Student: Which surface does this 65-residue minibinder cover on its target, the gas vesicle protein GvpL/GvpF from Actinophytocola oryzae?

The target sequence is MRPAMLDGLVEVHACLRFDEEEALVAAHDERLSGTRSTYDLVTWRRARSDALLAPVAAAARGQVLLPDRVPTEERRAFLLPHEDVASARAVITALTHLAGVETECTGPLPPVSFVPAPPI

The starting binder is SKEKRETERVLNFLIENFPKVAEIAQLLLDILKENPGDEEVISELALKLAGKFASKEEIEAAIAQ

Modelled complex:
Amino acid sequence: MRPAMLDGLVEVHACLRFDEEEALVAAHDERLSGTRSTYDLVTWRRARSDALLAPVAAAARGQVLLPDRVPTEERRAFLLPHEDVASARAVITALTHLAGVETECTGPLPPVSFVPAPPI
Amino acid sequence: SKEKRETERVLNFLIENFPKVAEIAQLLLDILKENPGDEEVISELALKLAGKFASKEEIEAAIAQ
Repeated sequence: MRPAMLDGLVEVHACLRFDEEEALVAAHDERLSGTRSTYDLVTWRRARSDALLAPVAAAARGQVLLPDRVPTEERRAFLLPHEDVASARAVITALTHLAGVETECTGPLPPVSFVPAPPI
Repeated sequence: SKEKRETERVLNFLIENFPKVAEIAQLLLDILKENPGDEEVISELALKLAGKFASKEEIEAAIAQ
């Protein structure tokens, strides 16, 4: 049985991997000169992923961060109507045409990341 | 593989013991069987689902048989 709130919805995973040299150069080019020594590449990858995945997020009913499997990646699960999966996958896949960006897209998947924990 | 067999044990444990998520667990199992390249993602989701409903000890017991 599936929670009714998830009827017709599926989960799609987007994994973006960034060229570390490009990320480091971008961090130094930002106008954070007094804070450059404390700049966090994790924060940079998250902000860039937010920007690149914005069209998917706009179509999604929800999103969650997934644990990194390797240090240079940003992974997310998107909760989407089943009928929107093909277009979301196309957007994610097209990001690989950007310099220094590699993508993986997995789905449709059962919406496990969005199943609420049962009450105690 | 060992990881695939462990994942199957977790999913079967969910199907047998938690009827409210048996459908979701079965869908994960079907995908695992049909898509060998997705084993890592399915294992991750199986453990995530099991963690919502069962204790760490119960999950470890299911993996061990």

Tutor: Its second and third helices lie against the target's proline-rich stretch from Leu109 to Pro118. They also reach the target's Met1 and Arg2, and the strand residues His13, Arg75 and Thr106. All structures and outcomes here are computed, not measured. Each mutant is compared with the baseline, the best design so far.

Student: What is your verdict on histidine in place of the binder's Leu45: help, hindrance or neither?

Tutor: A predicted hindrance. Leu45 nestles against the target's His13, Leu109 and Val112, and a polar ring probably suits that largely greasy spot less well. The mutant has no reliable placement on the target.

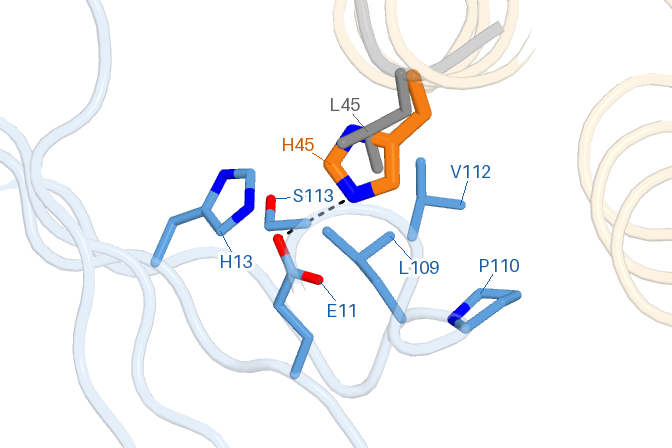
Histidine in place of Leu45 near the target's His13, Leu109 and Val112, with the old side chain gray, the new one orange and target residues blue. Each close-up shows one of several predicted models, with close polar atoms joined by dashes; the discussion ignores those that don't recur across predictions.

Student: True or false: arginine in place of Leu45 weakens binding.

Tutor: True, it is predicted to be far weaker. The binding arrangement is again uncertain, but burying a charge beside the target's Leu109 and Val112 would likely be costly.

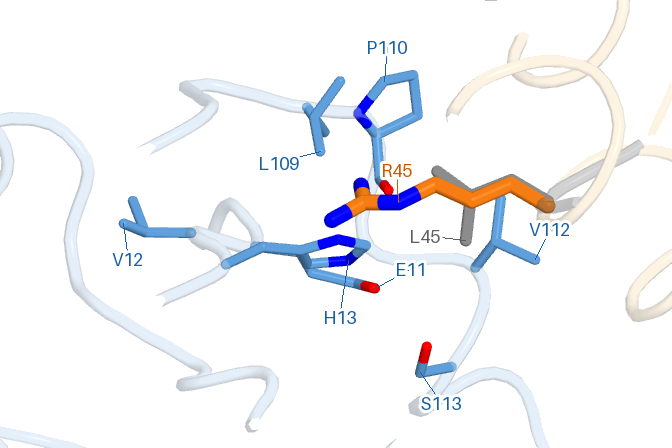
Arginine in place of Leu45, laid onto the baseline pose near the target's His13, Leu109 and Val112.

Student: With isoleucine in place of Leu28, does binding go down?

Tutor: Yes, sharply, in the prediction. Leu28 rests against the target's Pro110 and Val112, while the mutant cannot be positioned with confidence. Isoleucine is just as greasy but branches nearer the backbone, so shape may be what matters.

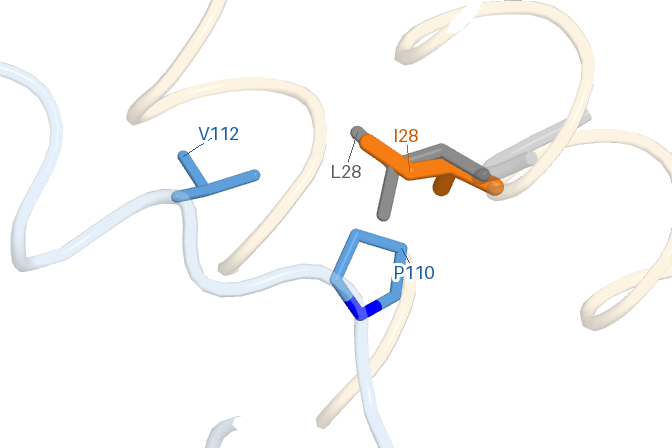
Isoleucine in place of Leu28, with the target's Pro110 and Val112.

Student: Is the binder worse than the baseline with tyrosine in place of Phe53?

Tutor: Yes, its predicted binding is much worse. Phe53 lies against the target's Val115 and Pro118. The mutant's fit is unresolved, though the added hydroxyl may be awkward in such nonpolar company.

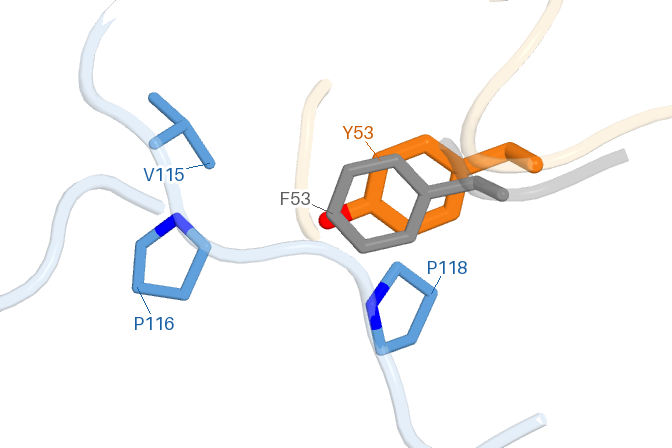
Tyrosine in place of Phe53, with the target's Val115, Pro116 and Pro118.

Student: If a mutant with tyrosine in place of Ile31 were built, would it beat the baseline?

Tutor: Most likely, as it is predicted to bind better. Ile31 touches the target's Pro110, whereas tyrosine meets Leu109, which loses its contact with the binder's Val41. The broad ring may cover that leucine more effectively. Tyr31 joins the baseline.

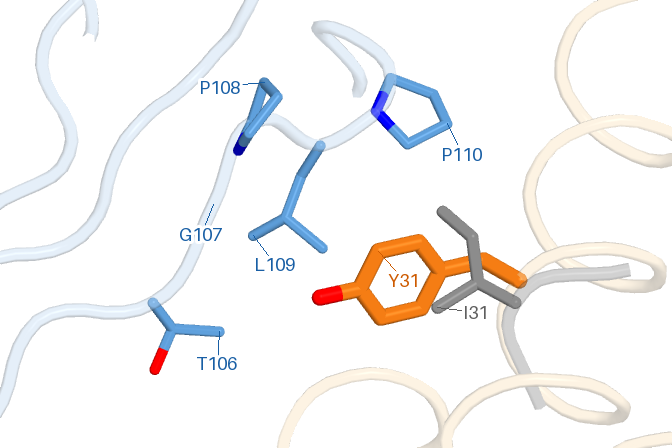
Tyrosine in place of Ile31, beside the target's Thr106 to Pro110.

Student: What consequence does aspartate in place of Glu44 have?

Tutor: Predicted binding becomes weaker. Glu44 forms a salt bridge with the target's Arg75, and aspartate pairs with Arg69 instead. The charge is unchanged, so glutamate's longer reach seems to count.

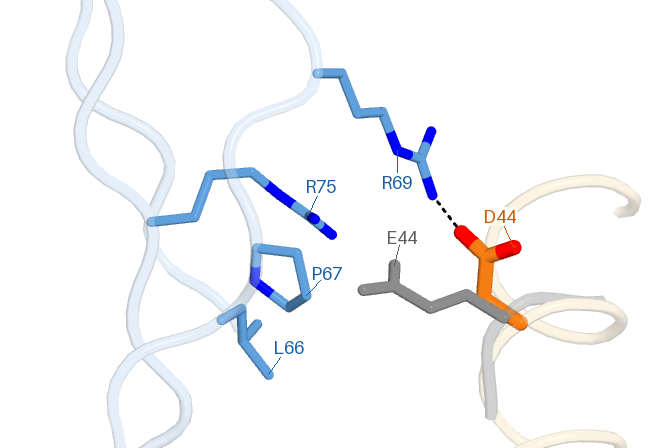
Aspartate in place of Glu44, with the target's Arg69 and Arg75.

Student: And asparagine in place of Glu44: help, hindrance or neither?

Tutor: A large hindrance, by prediction. The bridge to Arg75 disappears and the binder sits differently, with asparagine hydrogen-bonding to the target's Asp84. Losing both reach and charge may remove an anchor.

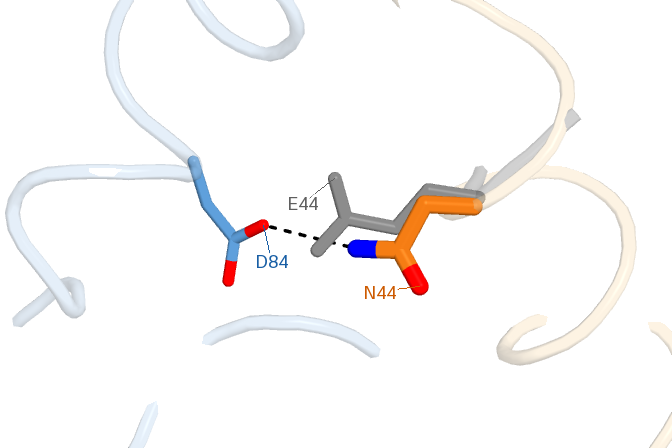
Asparagine in place of Glu44 near the target's Asp84, with the old binder laid onto the new pose.

Student: True or false: glutamate in place of Lys33 makes a weaker binder.

Tutor: False; predicted binding hardly shifts. Neither side chain keeps a steady hold on the target, which may be why reversing the charge matters so little. The binder's Lys20 gains a contact with the target's Met1, to no evident benefit. The baseline keeps Lys33.

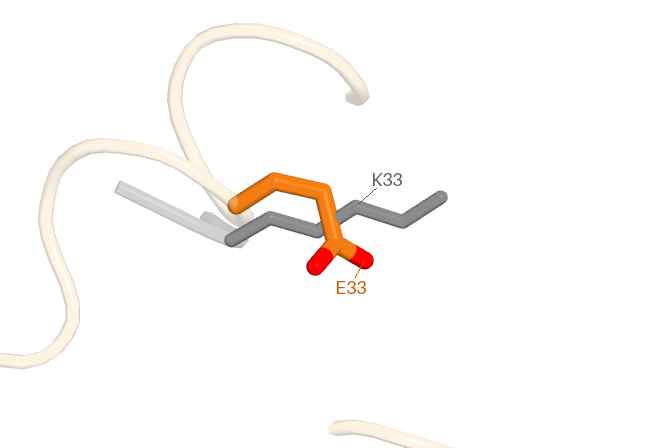
Glutamate in place of Lys33, with no target residue close enough to draw.

Student: Does binding drop with tyrosine in place of Leu49?

Tutor: Yes, a steep drop is predicted. Leu49 fits against the target's Val112 and Val115. No dependable arrangement emerges for tyrosine, whose bulky, polar-tipped ring may not fit there.

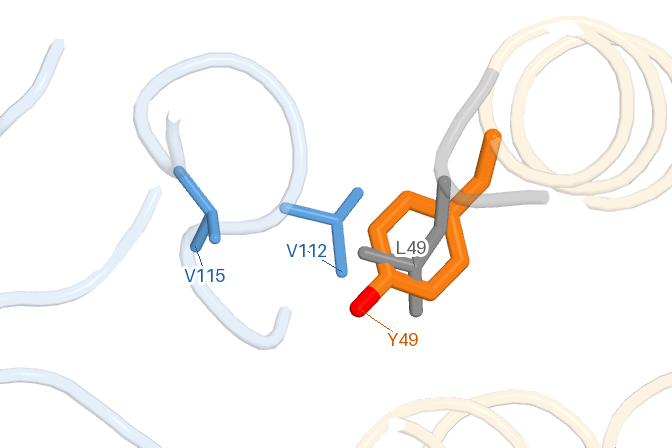
Tyrosine in place of Leu49, with the target's Val112 and Val115.

Student: Does valine in place of Ile24 leave a worse binder than the baseline?

Tutor: Yes, it is expected to bind worse. Both residues lean on the target's Arg2, so the contacts alone don't explain it. Valine is a carbon smaller and perhaps fills the space less snugly.

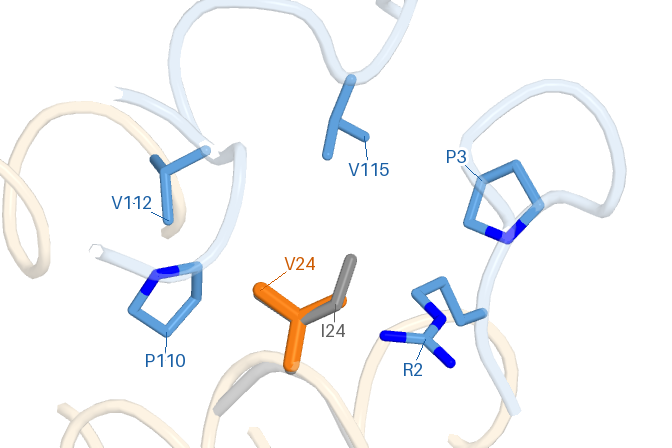
Valine in place of Ile24, with the target's Arg2, Pro3, Pro110, Val112 and Val115.

Student: Would a mutant with arginine in place of Lys52 outdo the baseline?

Tutor: Probably not; it is predicted to fall far short. Lysine hydrogen-bonds to the target's backbone at Val112 and Val115, while arginine bonds at Ser113 and Val115. Lysine's compact tip may match that turn of backbone better than arginine's wide, flat one.

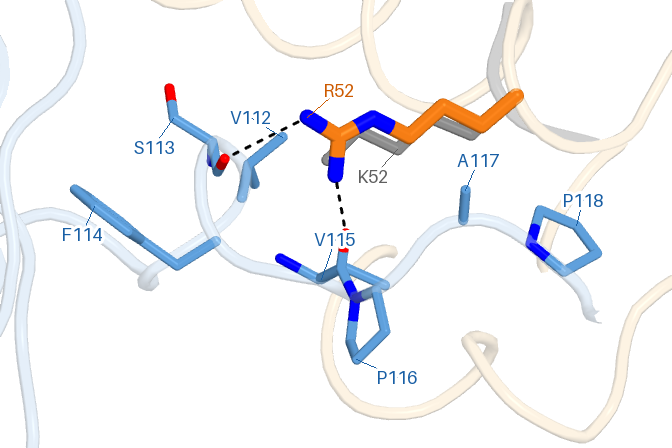
Arginine in place of Lys52, beside the target's Val112 to Pro118.

Student: What does arginine in place of Leu49 do to binding?

Tutor: It becomes much weaker in the prediction. Leucine's contact with the target's Val112 and Val115 gives way to an uncertain placement. Together with the tyrosine mutant, this suggests the valines favor a modest, wholly nonpolar partner.

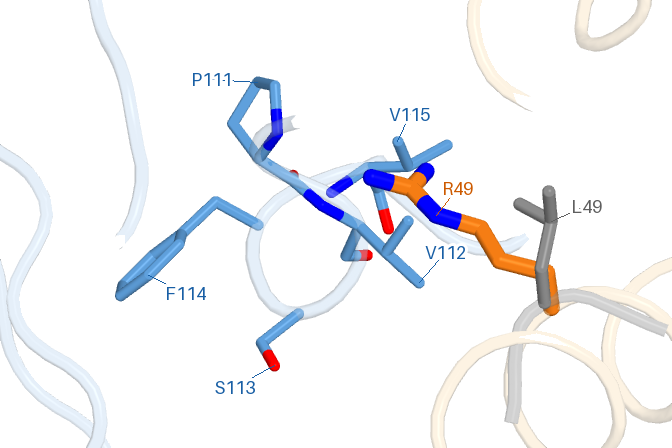
Arginine in place of Leu49, laid onto the baseline pose beside the target's Pro111 to Val115.

Student: How do you judge phenylalanine in place of Val21: help, hindrance or neither?

Tutor: A computed hindrance. Val21, in a binder loop, only grazes the target's Val115. With phenylalanine the binder docks differently and the ring meets the target's Ala54, so the extra bulk may unsettle the original fit.

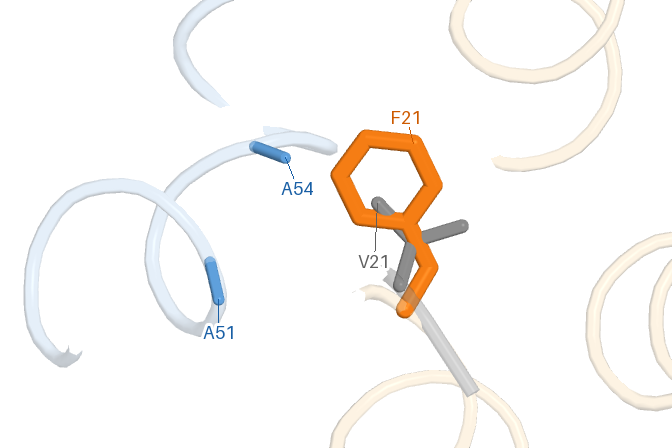
Phenylalanine in place of Val21 near the target's Ala51 and Ala54, with the old binder laid onto the new pose.

Student: True or false: lysine in place of Leu45 weakens the binder's grip.

Tutor: True, and the predicted loss is large. As with arginine, there is no trustworthy structure of the complex. A positive charge seems a poor exchange for leucine's fit against the target's His13, Leu109 and Val112.

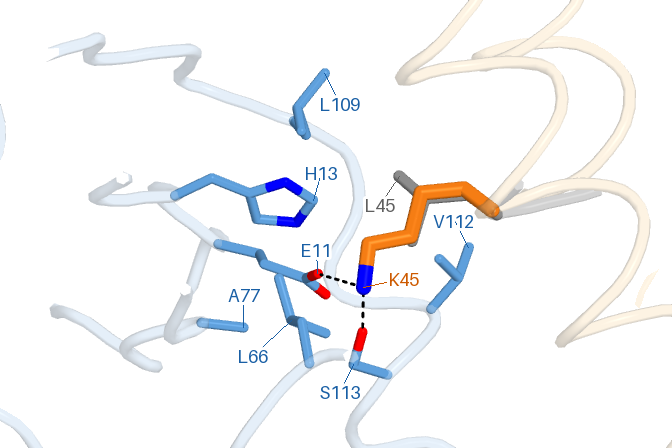
Lysine in place of Leu45, near the target's His13, Leu109 and Val112.

Student: With glutamate in place of Lys48, does binding fall?

Tutor: No, it is predicted to rise. Lys48 touches the target's Val112 and Ser113 and hydrogen-bonds to the serine, whereas glutamate merely brushes Ser113. These contacts don't account for the gain, but they show that a modelled hydrogen bond can be dispensable. Glu48 joins Tyr31 in the baseline.

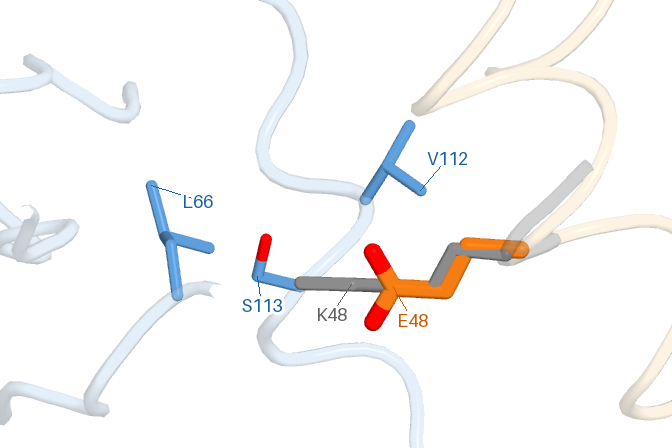
Glutamate in place of Lys48, with the target's Leu66, Val112 and Ser113.

Student: Is the binder worse than this baseline with glutamine in place of Leu45?

Tutor: Yes, it is modelled as binding worse. Glutamine still meets the target's Leu109 and Val112 and adds a hydrogen bond to Pro110's backbone, while the binder's Glu48 now touches Val112. The contact with the target's His13 is lost, however, and the new bond apparently cannot make up for leucine's hydrophobic fit.

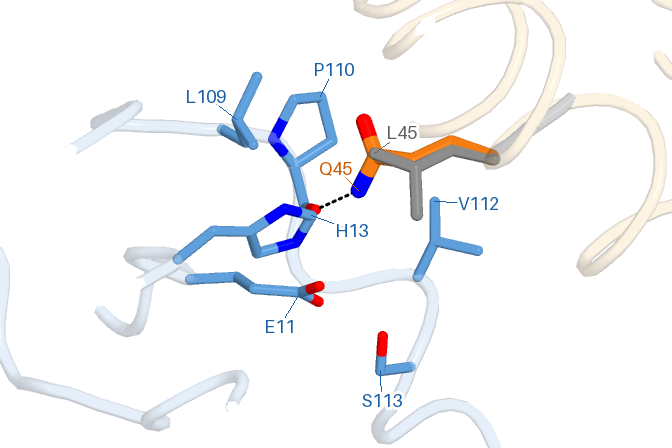
Glutamine in place of Leu45, with the target's His13, Leu109, Pro110 and Val112.

Student: If it were built, would a mutant with glutamate in place of Leu27 beat the baseline?

Tutor: Most likely, and by a wide predicted margin. Leu27 rests on the target's Pro110. Glutamate keeps that contact and adds a salt bridge with the target's Arg2, probably because its carbon stem can lie along the proline while its charged tip reaches the arginine. Glu27 is carried forward.

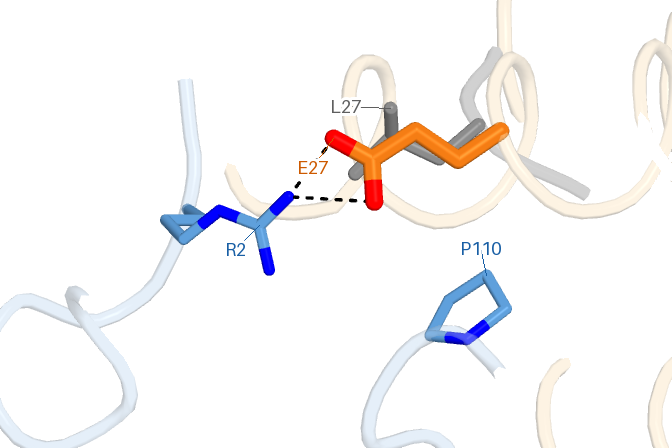
Glutamate in place of Leu27, with the target's Arg2 and Pro110.

Student: Which design comes out best overall?

Tutor: The one carrying Glu27, Tyr31 and Glu48. It is predicted to bind far better than the starting design, with a confidently modelled interface.

Its sequence is SKEKRETERVLNFLIENFPKVAEIAQELLDYLKENPGDEEVISELALELAGKFASKEEIEAAIAQ

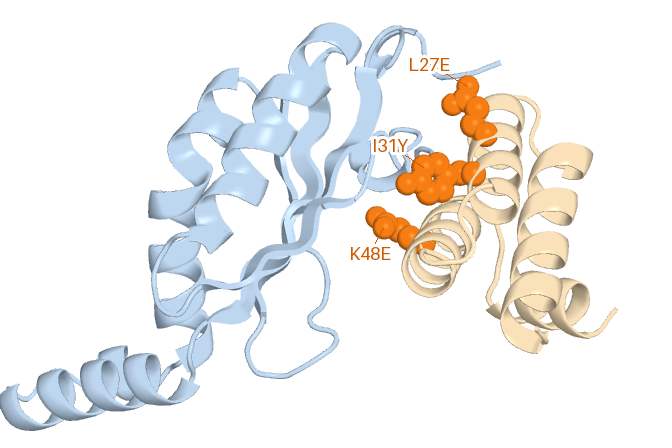
The whole final complex, with the target pale blue, the binder pale orange and the side chains that differ from the start as orange spheres.

Student: So what does this target want from a binder?

Tutor: The predictions favor a closely fitted nonpolar center against the target's Leu109, Pro110, Val112, Val115 and Pro118. On the binder, that means leucines at 28, 45 and 49, phenylalanine at 53 and tyrosine at 31.

Around that center, they favor glutamates facing the target's arginines: Glu27 for Arg2, which the binder's Glu23 also pairs with and Ile24 rests against, and Glu44 for Arg75. They prefer lysine at 52 for bonding to the target's backbone, and glutamate over lysine at 48, for reasons that remain unclear.

They argue against polar or positively charged side chains at 45 and 49, a large ring at 21, and shorter side chains at 24 and 44. Even conservative substitutions, such as isoleucine at 28, tyrosine at 53 or arginine at 52, carry a heavy predicted cost.